# Recognition of a strand and a helix on XkdF

Target, the phage-like element PBSX protein XkdF from an uncultured Caudovirales phage (possibly a single domain): MKIVEVTLDKKDIADIVHCAIEGGINYWGECRGYKWSEWYEPDPEKSYKTEHGEYNAEKLKELPDNYVYVQIKEDEDSVEPTRSPNTWVQIRKADIERGFALAFAKHPHLYQARDGEVDMDATGGEIIMQYAIFGELIYG

Starting minibinder, 63 residues: MPEAEIEVISEGNPSPEIREAARRIIKRVARTSPRVLVIYGPDKIVIRAGSRIYIVKDENALQ

Structure prediction before any mutation:
């Protein structure tokens, strides 16, 4: 019997969001409100990155727990006729933490947790967002 | 004295050993977290308390 502990800090949350936005979500939805310059630029005064492109731990401490990383909406053409599409859903840290726990529990083949770290790709990130928004996997 | 909200999702029935180990973790984290999510799978239990996620699994399922 083995117990693995994973702590999702704010840089892990940011990585999950990046992973999902860069390719996975556009299969079924749209993103808005993601602050690319704040998360991508190596600018310690204006972004969450150091001049070397690493996450700036001091600035991340300032990020409130209710910060909205991105808003996601389903494409109208993607939604089954018997269901109404979501409007713009705000995605916060707690949503991603819940989505991760669900995705990891239900799709172990897409995620591996070793030494407290979890590997995922754009598909893994997008699935986390489905669980965060819908509580279940609808697309794919 | 806060009472933790425990949400349970049951997708399977893991071994008594896994359930007992998970129970100890749940009791511990419920003392300090307002919300705890517990997901029962066929060969593991996943527990989320805030940013902390615990996976209690069989070593034989390391693949």
């Amino acid at each position: 019997m083995k117990i693995v502990e994973v702590t999702l800090d704010k840089k892990d949350i940011a990585d999950i969001v990046h992973c999902a936005i860069e390719g996975g979500i556009n299969y079924w939805g749209e993103c808005r409100g993601y602050k690319w310059s704040e998360w991508y630029e190596p600018d310690p005064e204006k972004s969450y990155k150091t001049e070397h492109g690493e996450y700036n731990a001091e600035k991340l401490k300032e990020l409130p727990d209710n910060y909205v990383y991105v808003q996601i909406k389903e494409d109208e053409d993607s939604v089954e006729p018997t269901r109404s599409p979501n409007t713009w859903v705000q995605i916060r840290k707690a949503d991603i933490e819940r989505g991760f726990a669900l995705a990891f529990a239900k799709h172990p083949h897409l995620y591996q947790a070793r030494d407290g770290e979890v590997d995922m790709d754009a598909t893994g990130g997008e699935i986390i967002m489905q669980y965060a928004i819908f509580g279940e996997l609808i697309y794919g | 004295m806060p009472e933790a909200e425990i949400e349970v999702i049951s997708e399977g029935n893991p071994s008594p050993e896994i359930r007992e180990a998970a129970r100890r973790i749940i009791k511990r984290v419920a003392r300090t977290s307002p919300r705890v999510l517990v997901i029962y799978g066929p060969d593991k239990i996943v527990i989320r308390a805030g940013s902390r996620i615990y996976i209690v699994k069989d070593e034989n399922a390391l693949q």

The site combined the target's N-terminal strand with a helical face running from Glu97 to Lys106. Binder strand 4 paired with the target strand through backbone hydrogen bonds, while the binder's helix covered target Met1 and Ile3. Binder Ile39 and Val46 lay against target Ala101 and Ala105, and salt bridges joined binder Glu7, Glu11, Arg48 and Arg52 to target Arg98, Lys106, Glu97 and Glu5, respectively.

All structures and binding effects here were computational predictions, with no experimental measurements behind them. Each variant was made from, and compared with, the best binder so far, called the working design.

## The sheet against the target helix

Glu11→Arg with Val46→Leu gave a much poorer predicted binder. Glu11 had paired with target Lys106, and Val46 had rested on target Ala101 and Ala105. No reliable complex was modelled; charge repulsion or crowding by leucine could have been responsible.

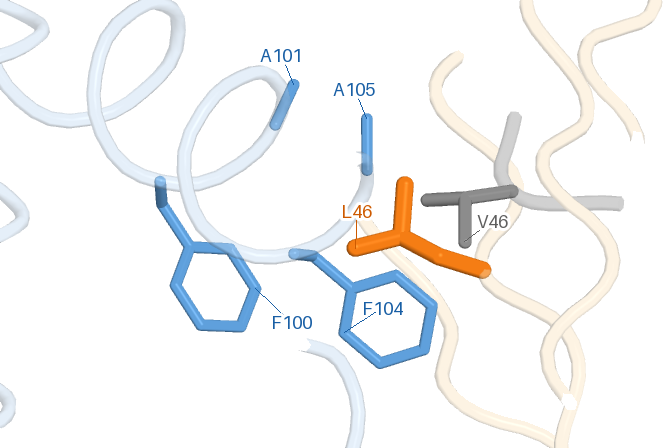
Val46→Leu near target Ala101, Phe104 and Ala105, with the old side chain gray, the new one orange and target residues blue. Here and below, any dashes link polar atoms that lie close in one sampled model; the description keeps to bonds found in a majority of the models.

Arg48→Tyr was predicted to stabilize the complex and entered the working design. Tyrosine exchanged the salt bridge to target Glu97 for a hydrogen bond and still lay against target Glu97 and Arg98. Removing a positive charge beside that arginine may have helped. Nearby, binder Leu37 gained contact with target Leu102, although binder Ser51 lost its backbone bond to target Leu8.

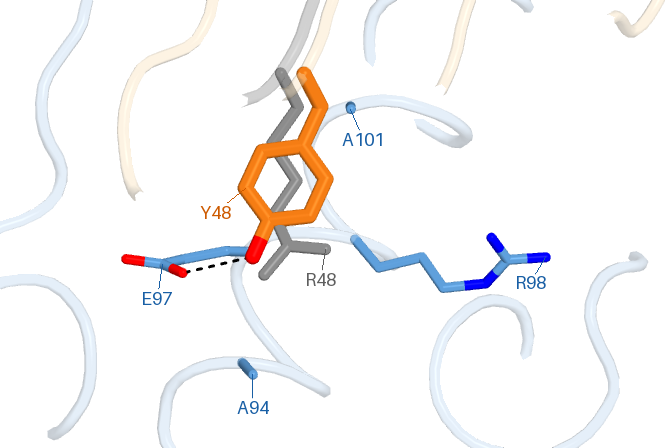
Arg48→Tyr beside target Glu97, Arg98 and Ala101.

Gly41→Gln ranked far lower. Glutamine reached target Ala105, where glycine had made no lasting contact, but binder Ile39 and Val46 lost target Ala101. In this setting, the added side chain may have disturbed the seating of the sheet.

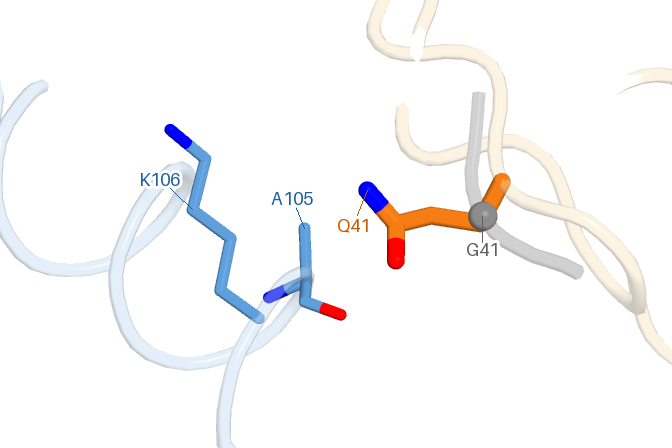
Gly41→Gln near target Ala105 and Lys106.

Together, Glu11→Leu, Glu17→Lys and Ile39→Leu were predicted to destabilize the complex severely, and no dependable arrangement emerged. They removed the charge partner of target Lys106, reversed a charge beside target Met1 and reshaped the side chain covering target Ala101, Leu102 and Ala105. Their separate effects were unresolved.

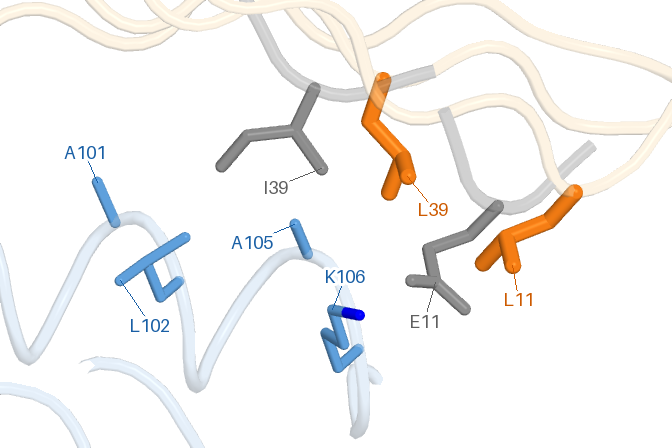
Ile39→Leu and Glu11→Leu with target Ala101, Leu102, Ala105 and Lys106.

## The N-terminal strand and the neighbouring core

Ala21→Tyr produced a far poorer predicted binder. Alanine had touched target Met1; tyrosine touched both Met1 and Ile3. The extra contact did not explain the decline, though a large ring may have been hard to accommodate between the binder's helix and the target strand.

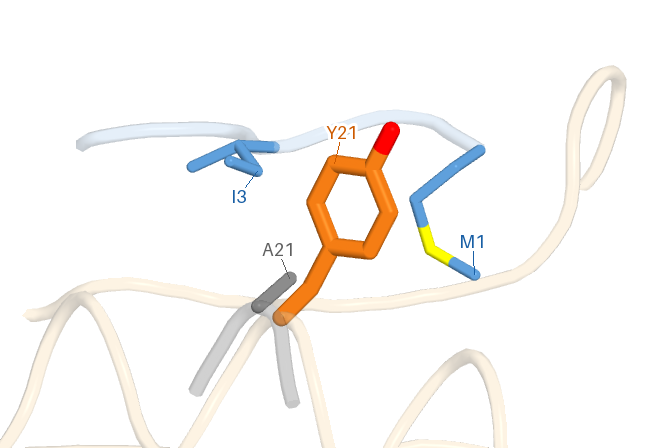
Ala21→Tyr against target Met1 and Ile3.

The pair Ile9→Val and Val46→Ile ranked much lower, leaving the binding mode uncertain. Ile9 had only grazed target Leu102 and Lys106, whereas Val46 sat directly on target Ala101 and Ala105. An extra methylene might have crowded that flat patch, but shortening Ile9 could also have mattered.

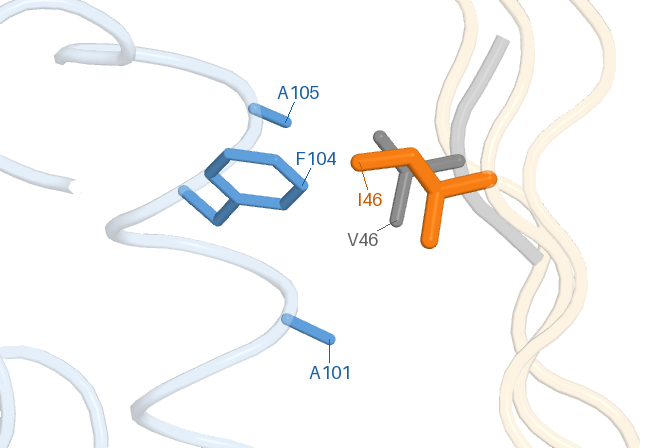
Val46→Ile facing target Ala101, Phe104 and Ala105.

A large destabilization was predicted for Lys44→Phe with Ile53→Val. Phenylalanine kept lysine's contact with target Ala105 but lost Phe104. Valine preserved the backbone bond to target Val6 and the contact with target Phe100, perhaps filling that hydrophobic space less completely. Neither mutation could be blamed individually.

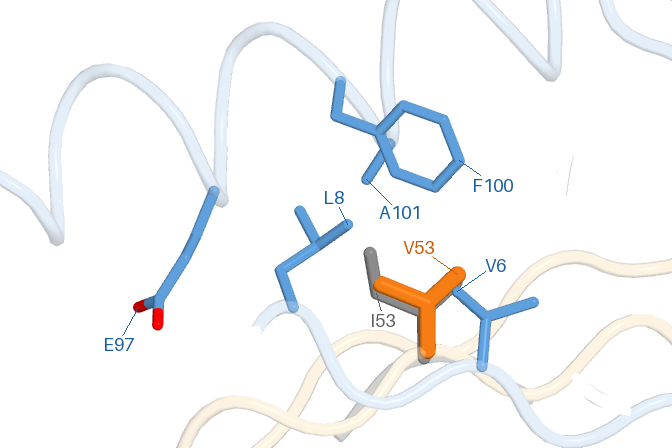
Ile53→Val among target Val6, Leu8 and Phe100.

Glu17→Tyr ranked lower. Glutamate had lain against target Met1, which tyrosine scarcely reached. A flexible acidic side chain apparently suited the target's N-terminus better than a rigid ring.

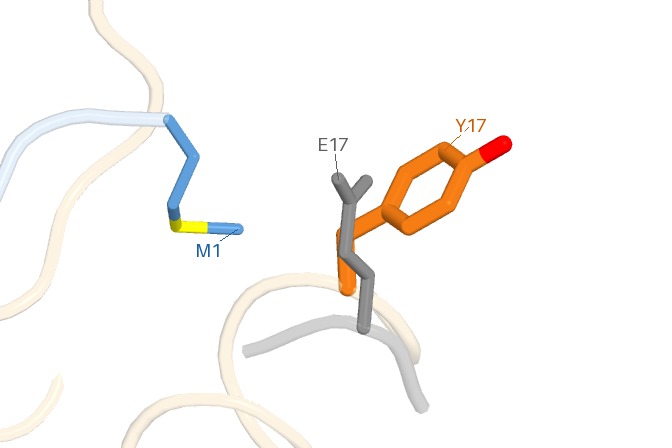
Glu17→Tyr beside target Met1.

Combining Ile55→Val and Val56→Trp made a much poorer predicted binder. Valine retained the backbone bond to target Val4 and contact with target Phe104, and also touched Val6. Tryptophan extended from target Ile3 to Met1, while binder Ala21 lost Met1. The bulky ring may have displaced the binder's helix, although the shorter valine remained another possible cause.

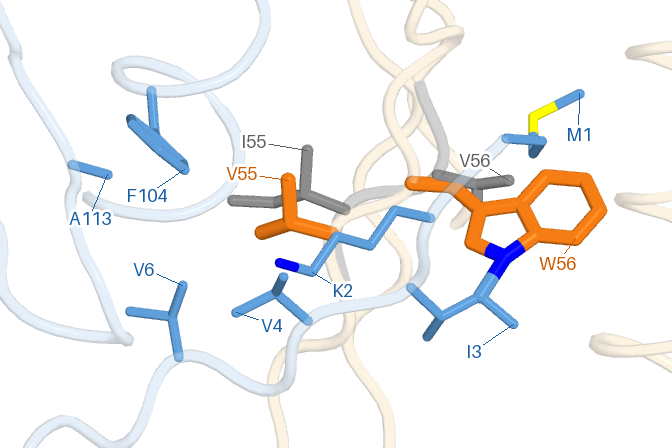
Ile55→Val and Val56→Trp with target Met1, Ile3, Val4, Val6 and Phe104.

## The hydrophobic face and its polar rim

Glu7→Asp, Val46→Trp and Arg52→Lys were together predicted to destabilize the complex greatly. Lysine maintained the salt bridge to target Glu5, but the shorter aspartate lost the one to target Arg98. Tryptophan touched target Phe104 in place of the two alanines, and binder Ile39 lost target Leu102. Both charge pairing and core fit therefore seemed to suffer.

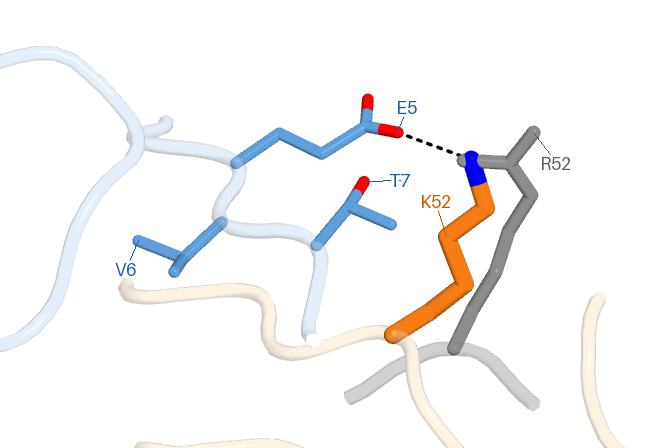
Arg52→Lys alongside target Glu5, Val6 and Thr7.

Leu37→Ala alone ranked far lower and yielded no trustworthy model of the complex. Leucine had covered target Arg98 and Leu102. A methyl group was probably too short to bury that surface, and may also have weakened the binder's own packing.

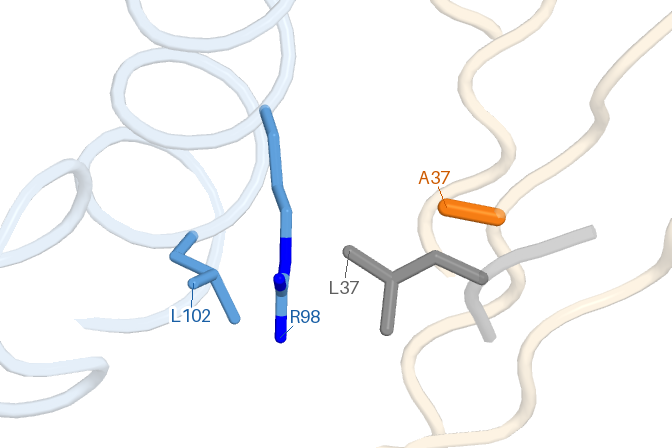
Leu37→Ala opposite target Arg98 and Leu102.

The variant carrying Ser51→Met, Ile53→Glu and Glu59→Gln was a far poorer predicted binder, with no reliable placement on the target. Ser51 had hydrogen-bonded to target Lys93 and Glu97, Ile53 had lain on target Phe100, and Glu59 had touched target Met1. Losing the hydroxyl or putting a charge against an aromatic ring were plausible costs, neither tested alone.

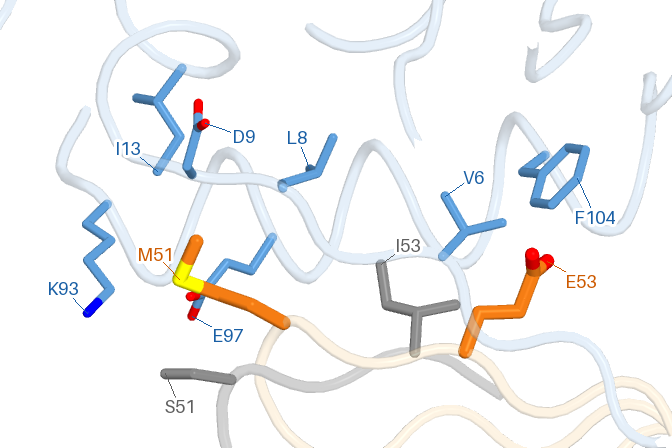
Ser51→Met and Ile53→Glu near target Val6, Leu8, Lys93 and Glu97.

Arg52→His, Asp58→Leu and Gln63→Leu ranked lower as a set. Histidine replaced the salt bridge to target Glu5 with hydrogen bonds to Glu5 and Thr7. Position 58 still only brushed target Met1, while position 63 moved from target Pro108 to Val4, Phe104 and Ala113. The new hydrophobic contacts may not have repaid the lost ion pair.

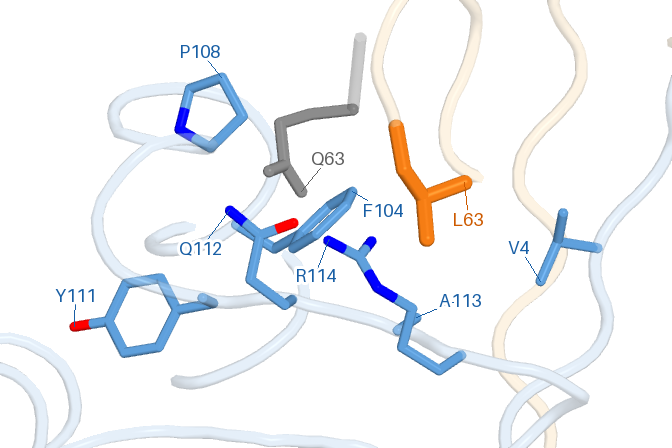
Gln63→Leu near target Val4, Phe104, Pro108 and Ala113.

## The two ends of the target helix

Gly41→Gln, Tyr48→Gln and Tyr54→Phe gave a better predicted binder, and all three joined the working design. Gln41 touched target Ala105, and Phe54 lay on target Glu5 as tyrosine had. Gln48 gave up the hydrogen bond to target Glu97 and the contact with Arg98, resting on Glu97 and Ala101. Binder Ser51 regained its backbone bond to target Leu8. Since Gly41→Gln alone had ranked far lower, its effect evidently depended on context; the smaller residue at 48 may have let the sheet settle differently.

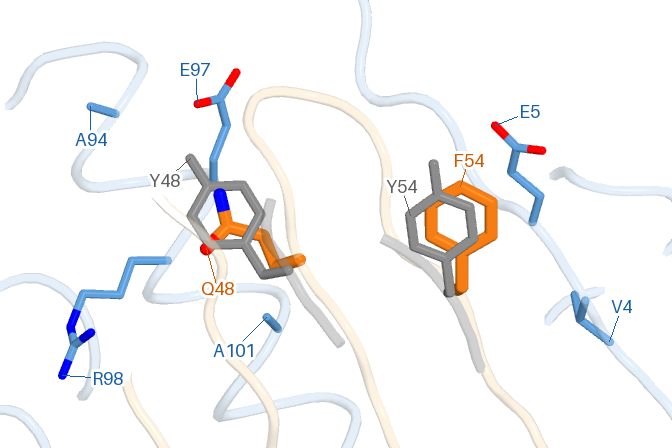
Tyr48→Gln and Tyr54→Phe with target Glu5, Glu97, Arg98 and Ala101.

With Ile18→Leu, Gln41→Lys and Ser51→Val, the ranking fell sharply and the complex could not be modelled with confidence. Ile18 had been marginal to target Met1, Gln41 had touched target Ala105, and Ser51 had bonded to target Leu8 and Glu97. Valine may have strained the binder's loop, or lysine may have been repelled by target Lys106.

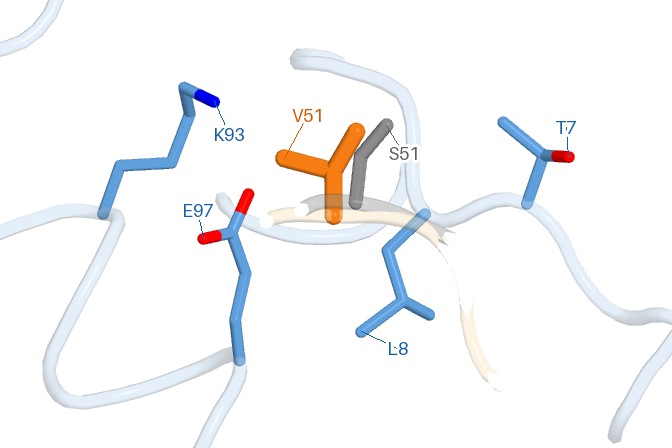
Ser51→Val near target Leu8, Lys93 and Glu97, with the variant superimposed on the earlier design's pose.

Lys44→Phe with Lys57→Tyr was predicted to stabilize the complex, and both were carried forward. Phe44 lost lysine's hydrogen bond to the backbone of target Ala105 but lay against Ala105 and Pro108, while binder Gln41 took up a bond to that backbone. Tyr57 kept its backbone bond and packing with target Lys2 and added Val4. Both rings plausibly covered nonpolar surface, though neither was tested alone, and Phe44 had earlier belonged to a much poorer variant.

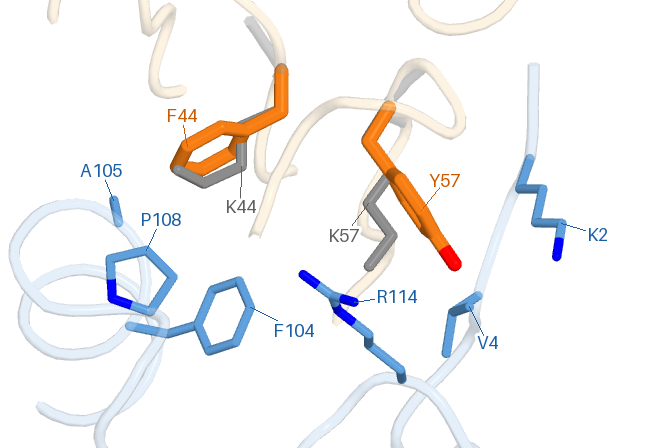
Lys57→Tyr and Lys44→Phe with target Lys2, Val4, Ala105 and Pro108.

## Packing on the helix and strand

Val46→Thr was a poorer predicted binder. Valine had contacted target Ala101, Phe104 and Ala105; threonine barely met the alanines, and binder Ile39 lost target Ala101. With the shape nearly unchanged, the likely penalty was a hydroxyl on a nonpolar patch.

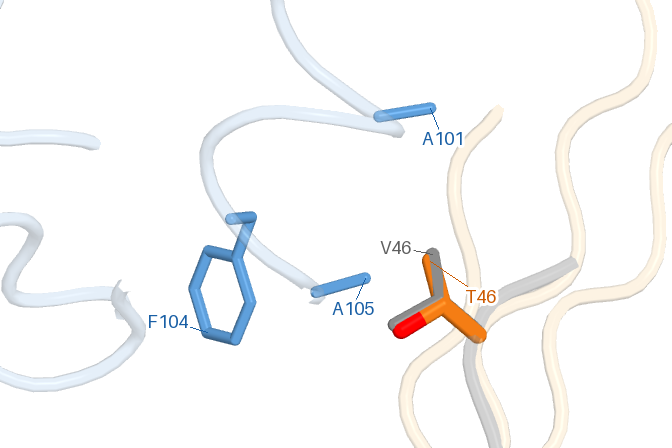
Val46→Thr facing target Ala101, Phe104 and Ala105.

Leu37→Ala, Phe54→Gly and Asp58→Ser ranked far lower. Ala37 lost target Leu102, Gly54 kept only a faint contact with target Val4 and Glu5, and position 58 remained peripheral to target Met1. The result agreed with that for Leu37→Ala alone, and glycine may also have loosened the pairing strand.

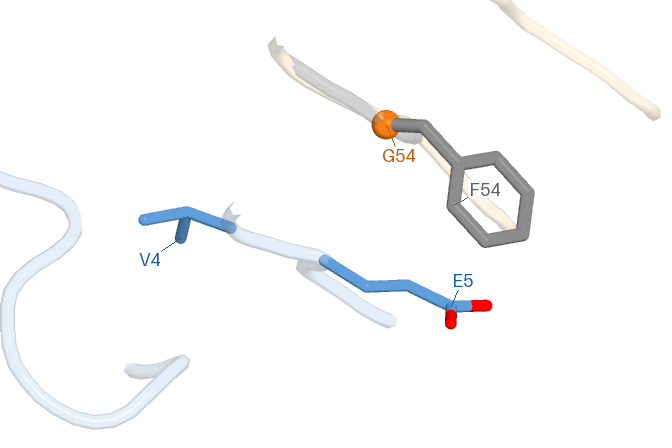
Phe54→Gly beside target Val4 and Glu5.

## The whole interface

The best design overall carried Gly41→Gln, Lys44→Phe, Arg48→Gln, Tyr54→Phe and Lys57→Tyr. It was a far better predicted binder than the starting design, with a confidently modelled interface.

Final sequence: MPEAEIEVISEGNPSPEIREAARRIIKRVARTSPRVLVIYQPDFIVIQAGSRIFIVYDENALQ

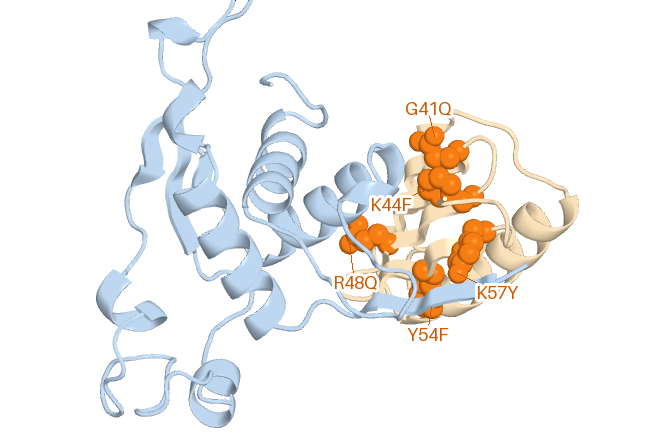
The final complex, with the target pale blue, the binder pale orange and side chains that differ from the start as orange spheres.

The predictions favored a binder that extended the target's strand, with backbone bonds from positions 51, 53, 55 and 57 to target Leu8, Val6, Val4 and Lys2. They also favored closely fitted aliphatic side chains on the target helix: Leu37 on target Leu102, Ile39 and Val46 on the alanine patch, and Ile53 and Ile55 on target Phe100 and Phe104. Among these, only positions 37 and 46 were tested singly.

Around that core, the favored design kept binder Glu7, Glu11 and Arg52 opposite complementary charges, and small Ala21 and flexible Glu17 beside target Met1. It placed uncharged glutamines at 41 and 48 and aromatic rings at 44, 54 and 57, choices supported only in combination.

The predictions argued against shortening Leu37, making Val46 polar, or putting tyrosine at 17 or 21. Less conclusively, they disfavored enlarging Val46 or Val56, replacing Ser51 with a hydrophobic residue, and breaking the salt bridges to target Glu5, Arg98 and Lys106.